Designing an antibody Fv against the nodulation protein NolR

The target was the nodulation protein NolR from the Rhizobium/Agrobacterium group.

Target sequence: MRIDTDFQEEARLLTLLANEKRLLIASLLLDNELNVGELAKRVGLSQSALSQHLARLREGNIVTTRRDAQTIYYSTMHYGVRKILSTLEEITDRSTKGLKAAS

Starting Fv, with VH and VL each numbered sequentially: VH: EVQLVQSGAEVKKPGSSVKVSCKASGYTTRKYIMHWVRQAPGQGLEWIGEIISVNDVTKYNQKFKDRATLTVDKSTSTAYMELSSLRSEDTAVYYCARKSLFSAEGYRYVWGQGTLVTVSS VL: DIQMTQSPSSVSASVGDRVTITCKASQSVSISLAWYQQKPGKSPKLLIYKRGNLQSGVPSRFSDSGSGTDFTLTISSLQPEDFATYFCQQYLSLPWTFGGGTKVEIK

Structure prediction before any mutation:
């Protein structure tokens, strides 16, 4: 029986994004590189709390890193992240559009 | 297609404050980054700051950090930029620029039409 | 702050000419650079971002090149609607910083 007949990989991806802070982190990293200090300020976390979220995303292959001297920059080029975020926006936009259109 | 509509032109005296509004004219998400940028007459563009709508976290250009205040009214989905202690060199067109946090294309910004603020005695 | 130095400050050119505008960053911005067109009394219009990504509706005569600190915008065959001011912007880090602009004028 092949592993691809279960939902393990899909569930792992959804679990990695099932968090308000990780959704914001992924959104900020889609088209720019940010170091830990700058990202922590934008997300409203301590650097240690942010590092735990980044470790999860890194282990799940959601984010990549680049080192420049003593600074580590994070980014994401993950196709699934882009598609999920776009779909979530579309879903929430339809709910908001529906309310506005009904007024 | 979203357009950002800013409040009208203002004439201010030195030492006063100005508050410029920026609101989407059409339907759009309430989860976005809003930037504010200004352009003095005949000059280039200068970044003032950003605000993230979901957590109200702001970042300011150090030049403006003691005078600029960025806010978002979530009930109206309107962003505001307030600049205090105005000087003649604050005369400029002020722009808002916004992107959705969920956009697949990441960093595409929609720009407002601009608000002329004139500071003169 | 990352300083953006843009040259030339103005270009006098004819329809059909090839126009090249350069930006130099004081430190590497990787490919996090955008090019804008601005006409008098109008807000900036995004042309190109993240090296080679043309904004929807931007003609293919606009192209860019470069990475790191040296960037170029090229208009391969200038059209009447291209007479405007052009400027670069780095968005790798905050504050956003902009080039001083290049005014493209009719010769």

All structures and binding changes described here were predicted by computation, not observed in experiments.

Step 1 made VH K31H/F102L, and the variant was predicted to associate about as readily as the starting design, which remained the running best. In CDR-H3, VH F102 had rested against the target's helical residues L85, L88 and E89, and the smaller leucine still reached L88 and E89. Neither residue at VH 31, in CDR-H1, made a lasting contact. Elsewhere, VH K59 gained a salt bridge to target E38 while VL L94 left target R42, so gains and losses may have cancelled.

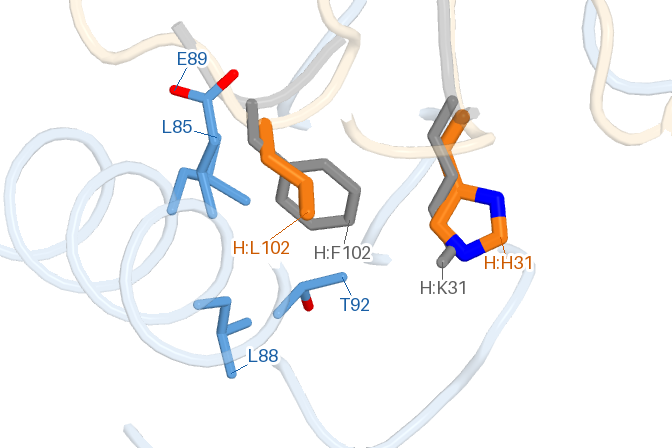
VH F102L/K31H with target L85, L88, E89 and T92, showing old side chains in gray, new ones in orange and target residues in blue. These views use one predicted model apiece and draw its polar contacts as dashes; a bond that most other predictions lack is treated as absent in the text.

The VH I33N/F102N variant of step 2 looked, in the prediction, like a far worse binder than the running best. It could not be placed reliably on the target. VH I33, in CDR-H1, had only grazed target L28, whereas VH F102 had covered a largely hydrophobic patch. Replacing both with small polar amides plausibly cost nonpolar burial, though neither mutation could be blamed alone.

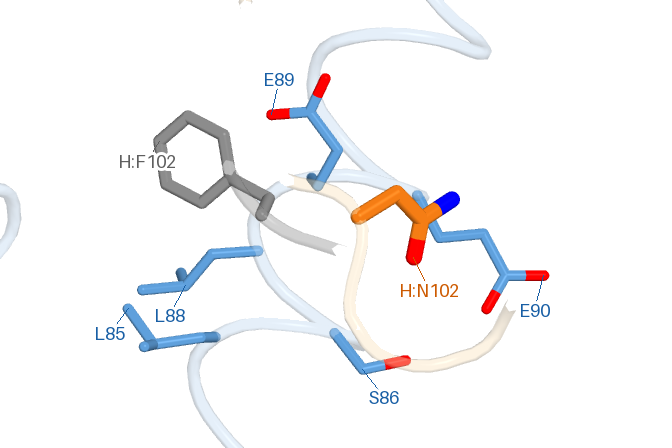
VH F102N with target L85, S86, L88, E89 and E90.

With VL S30N/S93T made in step 3, the Fv was expected to bind better, and it became the running best. In CDR-L1, VL S30 had lacked a stable partner. The longer asparagine hydrogen-bonded to target E33 and lay against target R66, a sensible place for a neutral amide between opposite charges. VL 93, in CDR-L3, formed no firm contact before or after, making N30 the likelier contributor. VH A104 also settled against target R82, and VL L92 against target Y73.

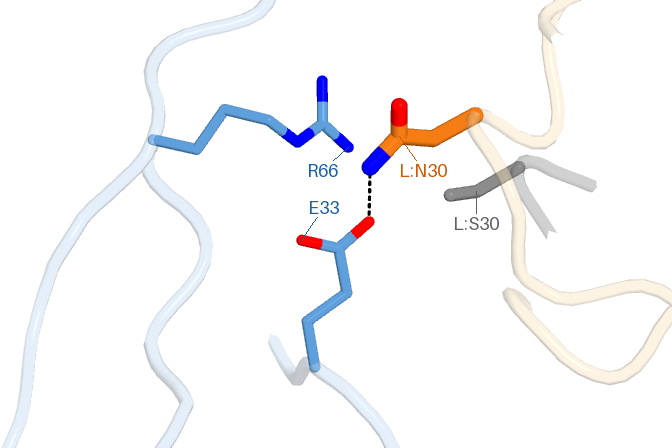
VL S30N with target E33 and R66.

Step 4 introduced VH T29H/N55I/L101T, and the variant was predicted to associate far less readily than the running best. No dependable binding geometry emerged. In CDR-H2, VH N55 had hydrogen-bonded to the backbone of target R42, which an isoleucine side chain cannot do. In CDR-H3, VH L101 had leaned on target L24 and bonded through its backbone to target S27, and threonine offered less hydrophobic surface. Either change seemed a likelier cause than that at VH T29, in CDR-H1, which had merely brushed target E89.

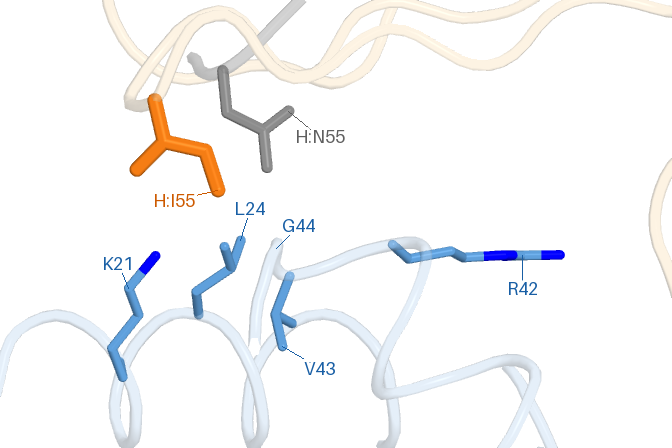
VH N55I with target K21, L24, R42, V43 and G44.

In step 5, the modelled VH I52D/F102R variant looked like a much worse binder than the running best. VH I52, in CDR-H2, had lain against target R42, but aspartate held no contact there despite its complementary charge. Arginine at VH 102 only skimmed target S86 and E89, giving up the ring's contact with L85. The Fv shifted, and target R42 lost its salt bridge to VH E50 and its hydrogen bond to VH N55. One or both new charges probably disrupted nonpolar packing.

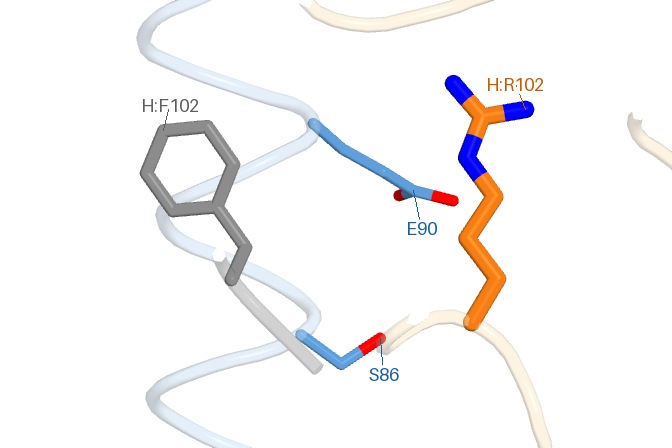
VH F102R with target S86 and E90, the old binder superimposed on the new pose.

Once VH T58G/Y107G and VL L92V were made in step 6, the Fv was expected to bind worse. VL L92, in CDR-L3, had nestled against target E33 and Y73, and valine was apparently too short to reach them. VH Y107, in CDR-H3, lost a marginal contact with target D31, while VH 58, in CDR-H2, stayed off the interface. The glycines may also have loosened their loops, as the backbone bond from VH A104 to target R82 disappeared.

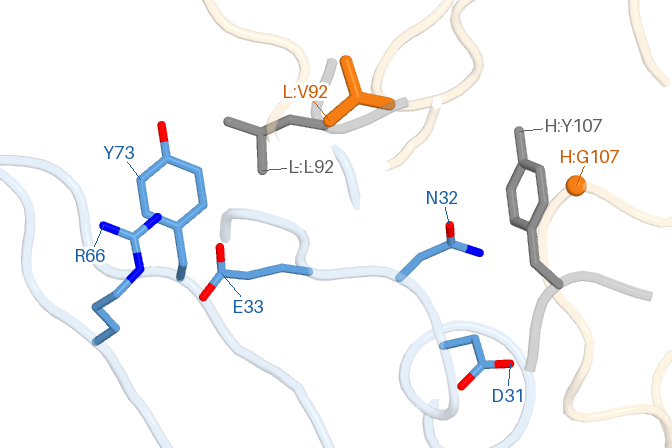
VL L92V and VH Y107G with target D31, N32, E33, R66 and Y73.

Step 7 made VH N55V/E105D, a variant predicted to associate much less readily than the running best. Valine at VH 55 gave up the hydrogen bond to the target R42 backbone and scarcely reached target L24. Its neighbours VH I52 and V57 also came away from R42. VH 105, in CDR-H3, had no stable partner in either form, so the disturbance of CDR-H2 seemed the better explanation.

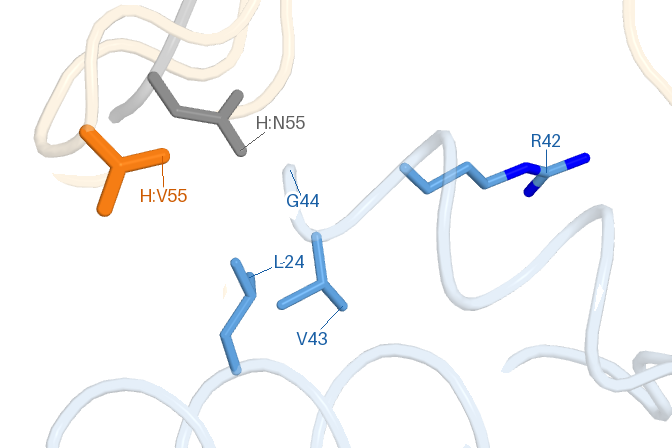
VH N55V with target L24, R42, V43 and G44.

The VH I52D/G106K variant of step 8 looked, by computation, like a far worse binder than the running best. Its position on the target was too uncertain to assign contacts. Aspartate again removed the hydrophobic side chain beside target R42. Lysine added bulk and charge in CDR-H3, where VH G106 had lightly met target L30, D31 and R82. Suspicion fell on I52D, shared with step 5, although neither step isolated it.

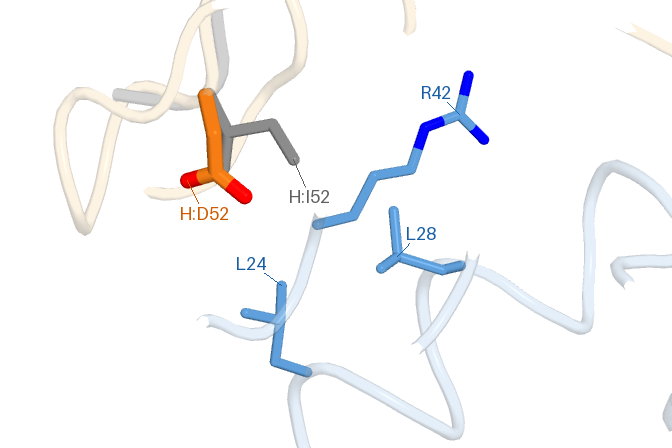
VH I52D with target L24, L28 and R42, the variant superimposed on the earlier design's pose.

With VH F102Y and VL V29I made in step 9, the Fv was expected to bind better, and both were carried forward. The phenylalanine in the running best had contacted target L85 and E89, and tyrosine engaged L88 as well. An aromatic ring with a polar tip may have suited this mix of leucines and glutamate. VL 29, in CDR-L1, stayed clear of the target, but an indirect contribution remained possible.

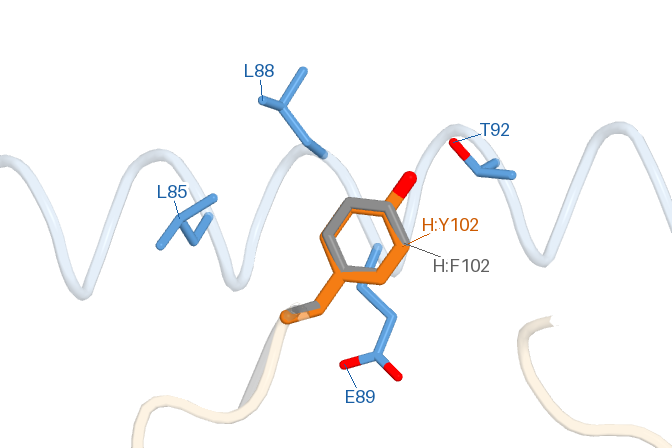
VH F102Y with target L85, L88, E89 and T92.

Step 10 introduced VH Y102N/A104E, and the variant was predicted to associate about as readily as the running best, which was retained. Asparagine left target L88 but stayed against L85 and E89, and hydrogen-bonded to S27 and E89. Further along CDR-H3, glutamate exchanged alanine's hold on target R82 for contact with S86 and a salt bridge to K83. These gains perhaps offset lost contacts at VH L101 and VL K50. Asparagine at VH 102 was thus tolerable in this setting, a warning against blaming it alone for step 2.

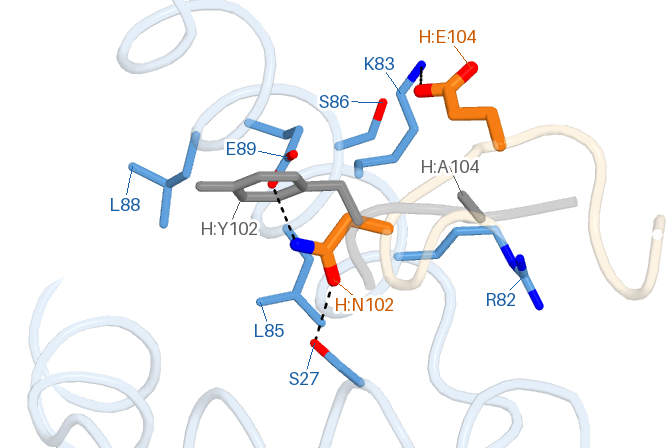
VH Y102N/A104E with target S27, R82, K83, L85, S86, L88 and E89.

In step 11, the modelled variant with VH N55H and VL N30K looked like a far worse binder than the running best. Histidine kept the bond to the target R42 backbone and added contacts with target L24 and V43. Lysine formed a salt bridge with target E33 but brought positive charge close to target R66. That repulsion may have mattered, as may the separation of VL K50 from target D31 and of VL L92 from target Y73. The histidine's own contacts did not explain the drop.

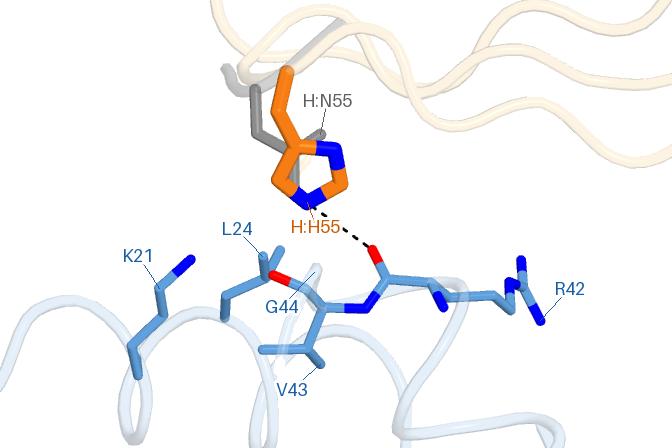
VH N55H with target K21, L24, R42, V43 and G44.

After VH Y27W and VL T93K were made in step 12, the Fv was expected to bind about equally well, and neither was kept. In CDR-H1, VH Y27 had rested on target T96 and K97, while the larger tryptophan engaged only T96. Lysine at VL 93, like threonine, just grazed target E38 and Y73. VL Y49 gained a hydrogen bond to target D31, without evident net benefit.

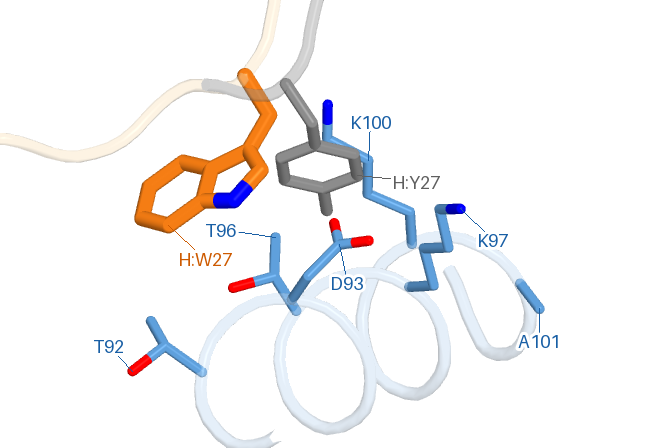
VH Y27W with target T92, D93, T96, K97 and K100.

Step 13 paired VH Y27W with VL Y91H, and the variant was predicted to associate about as readily as the running best, which stood. Tryptophan now lay against target T96 and K100, and VL 91, in CDR-L3, only brushed target N32 with either ring. VH N55 gained a bond to the target V43 backbone, while VL K50 lost its salt bridge to target D31. Extra aromatic bulk at VH 27 again seemed to offer little.

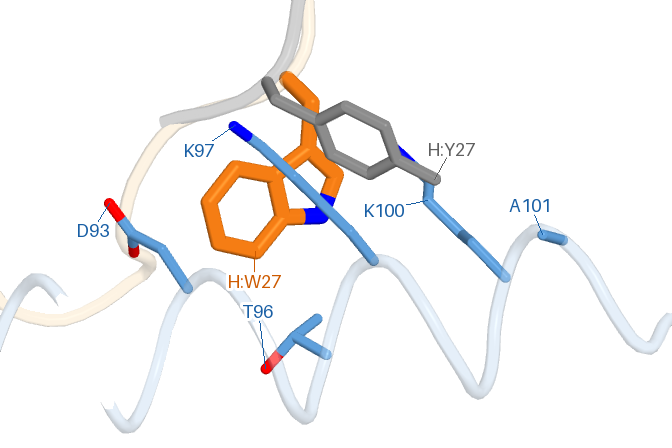
VH Y27W with target D93, T96, K97, K100 and A101.

The step 14 variant, with VH Y107M and VL I31V/Q55A, looked like a better binder in the prediction and became the running best. None of these positions, in CDR-H3, CDR-L1 and CDR-L2 respectively, held the target before or after. However, the framework residue VL Y49 now pressed against target D31 and hydrogen-bonded to it. The mutations may have eased this neighbour into place, but their individual contributions could not be separated.

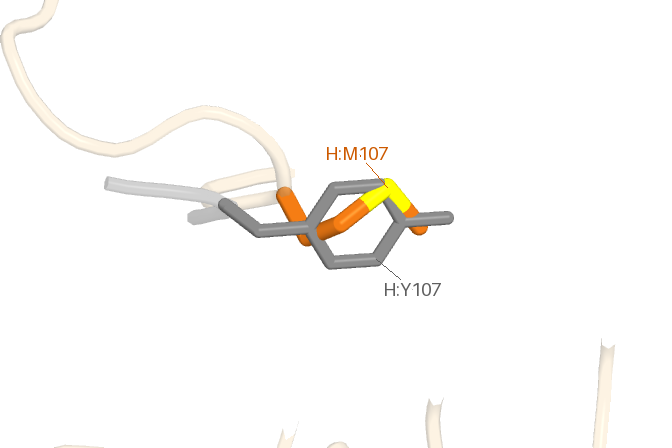
VH Y107M, with no target residue near enough to be drawn.

With VH L101V/G106R made in step 15, the Fv was expected to bind worse. Valine preserved the backbone bond to target S27 but lost leucine's snug fit against L24 and S27. Arginine replaced glycine's backbone bond to target D31 with bonds to the target L29 and L30 backbones, and lay along L30, D31 and N32. Meanwhile VH V54 left target L24, and VH K99 took over from VL Y49 at target D31. The new polar contacts apparently could not repay the lost hydrophobic cover.

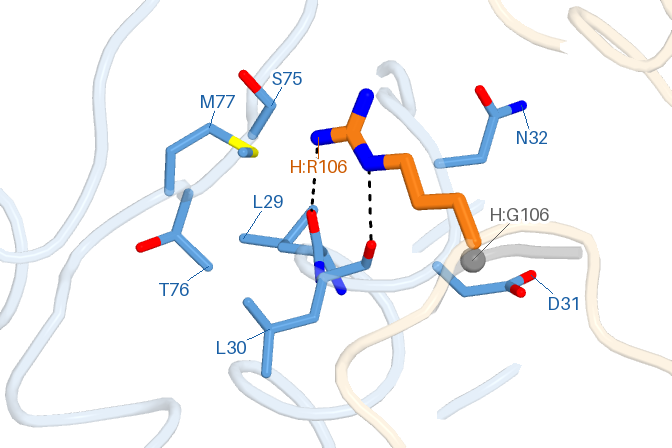
VH G106R with target L29, L30, D31, N32 and M77.

Step 16 made VH Y27D and VL T93H, and the variant was predicted to associate about as readily as the running best, so it was not adopted. Aspartate gave up tyrosine's contact with target T96 but formed a salt bridge with K100. Where threonine had hardly reached target E38, histidine hydrogen-bonded to N35, E38 and Y73. Such bonds compete with water, which may explain why they brought no clear gain.

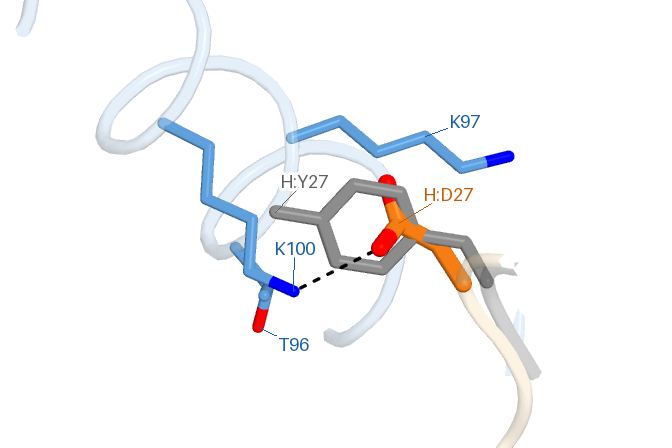
VH Y27D with target T96, K97 and K100.

In step 17, the modelled VH T29S/Y102F/M107Y variant looked like a far worse binder than the running best. Phenylalanine at VH 102 kept target L88 and E89 but lost L85, and serine at VH 29 gave up a faint contact with target E89. VH 107 still had no stable partner, yet VL Y49 let go of target D31. Because two of these mutations reversed earlier ones, the result was consistent with roles for VH Y102 and M107, without isolating either.

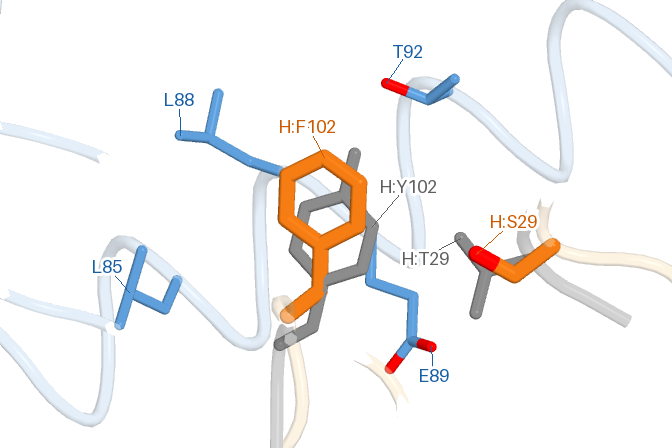
VH Y102F/T29S with target L85, L88, E89 and T92.

The overall best design came from step 14 and carried VH F102Y/Y107M and VL V29I/S30N/I31V/Q55A/S93T. It was predicted to bind far better than the starting Fv, with a confidently modelled interface.

Final sequence: VH: EVQLVQSGAEVKKPGSSVKVSCKASGYTTRKYIMHWVRQAPGQGLEWIGEIISVNDVTKYNQKFKDRATLTVDKSTSTAYMELSSLRSEDTAVYYCARKSLYSAEGMRYVWGQGTLVTVSS VL: DIQMTQSPSSVSASVGDRVTITCKASQSINVSLAWYQQKPGKSPKLLIYKRGNLASGVPSRFSDSGSGTDFTLTISSLQPEDFATYFCQQYLTLPWTFGGGTKVEIK

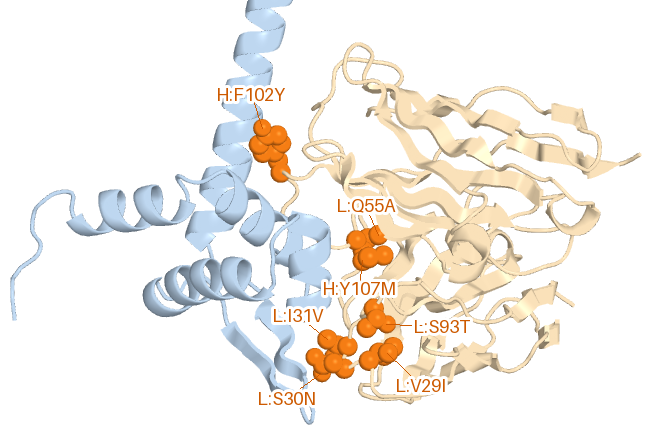
The whole final complex, with the target in pale blue, the binder in pale orange and side chains that differ from the start as orange spheres.

On the target's helices, the predictions favored hydrophobic cover supported by polar anchors. Target R42 was surrounded by nonpolar VH I52, VH V57 and VL L94, with acidic VH E50 at its charge and the VH N55 amide at its backbone. VH V54 and L101 covered target L24, and tyrosine at VH 102 spanned target L85, L88 and E89, although leucine or asparagine was tolerated there in some combinations.

Around the target's D31 to E33 loop, the predictions favored a neutral amide at VL 30, a leucine's reach at VL 92, and VL Y49, VL K50 and the VH G106 backbone as partners for D31. They disfavored variants that put aspartate at VH 52, replaced VH N55, shortened VH L101 or VL L92, or placed long basic side chains at VH 102, VH 106 or VL 30, though each of these changes came with others. VH 27 and VL 93 accepted varied side chains, but added bulk or polar bonds there brought no further predicted benefit.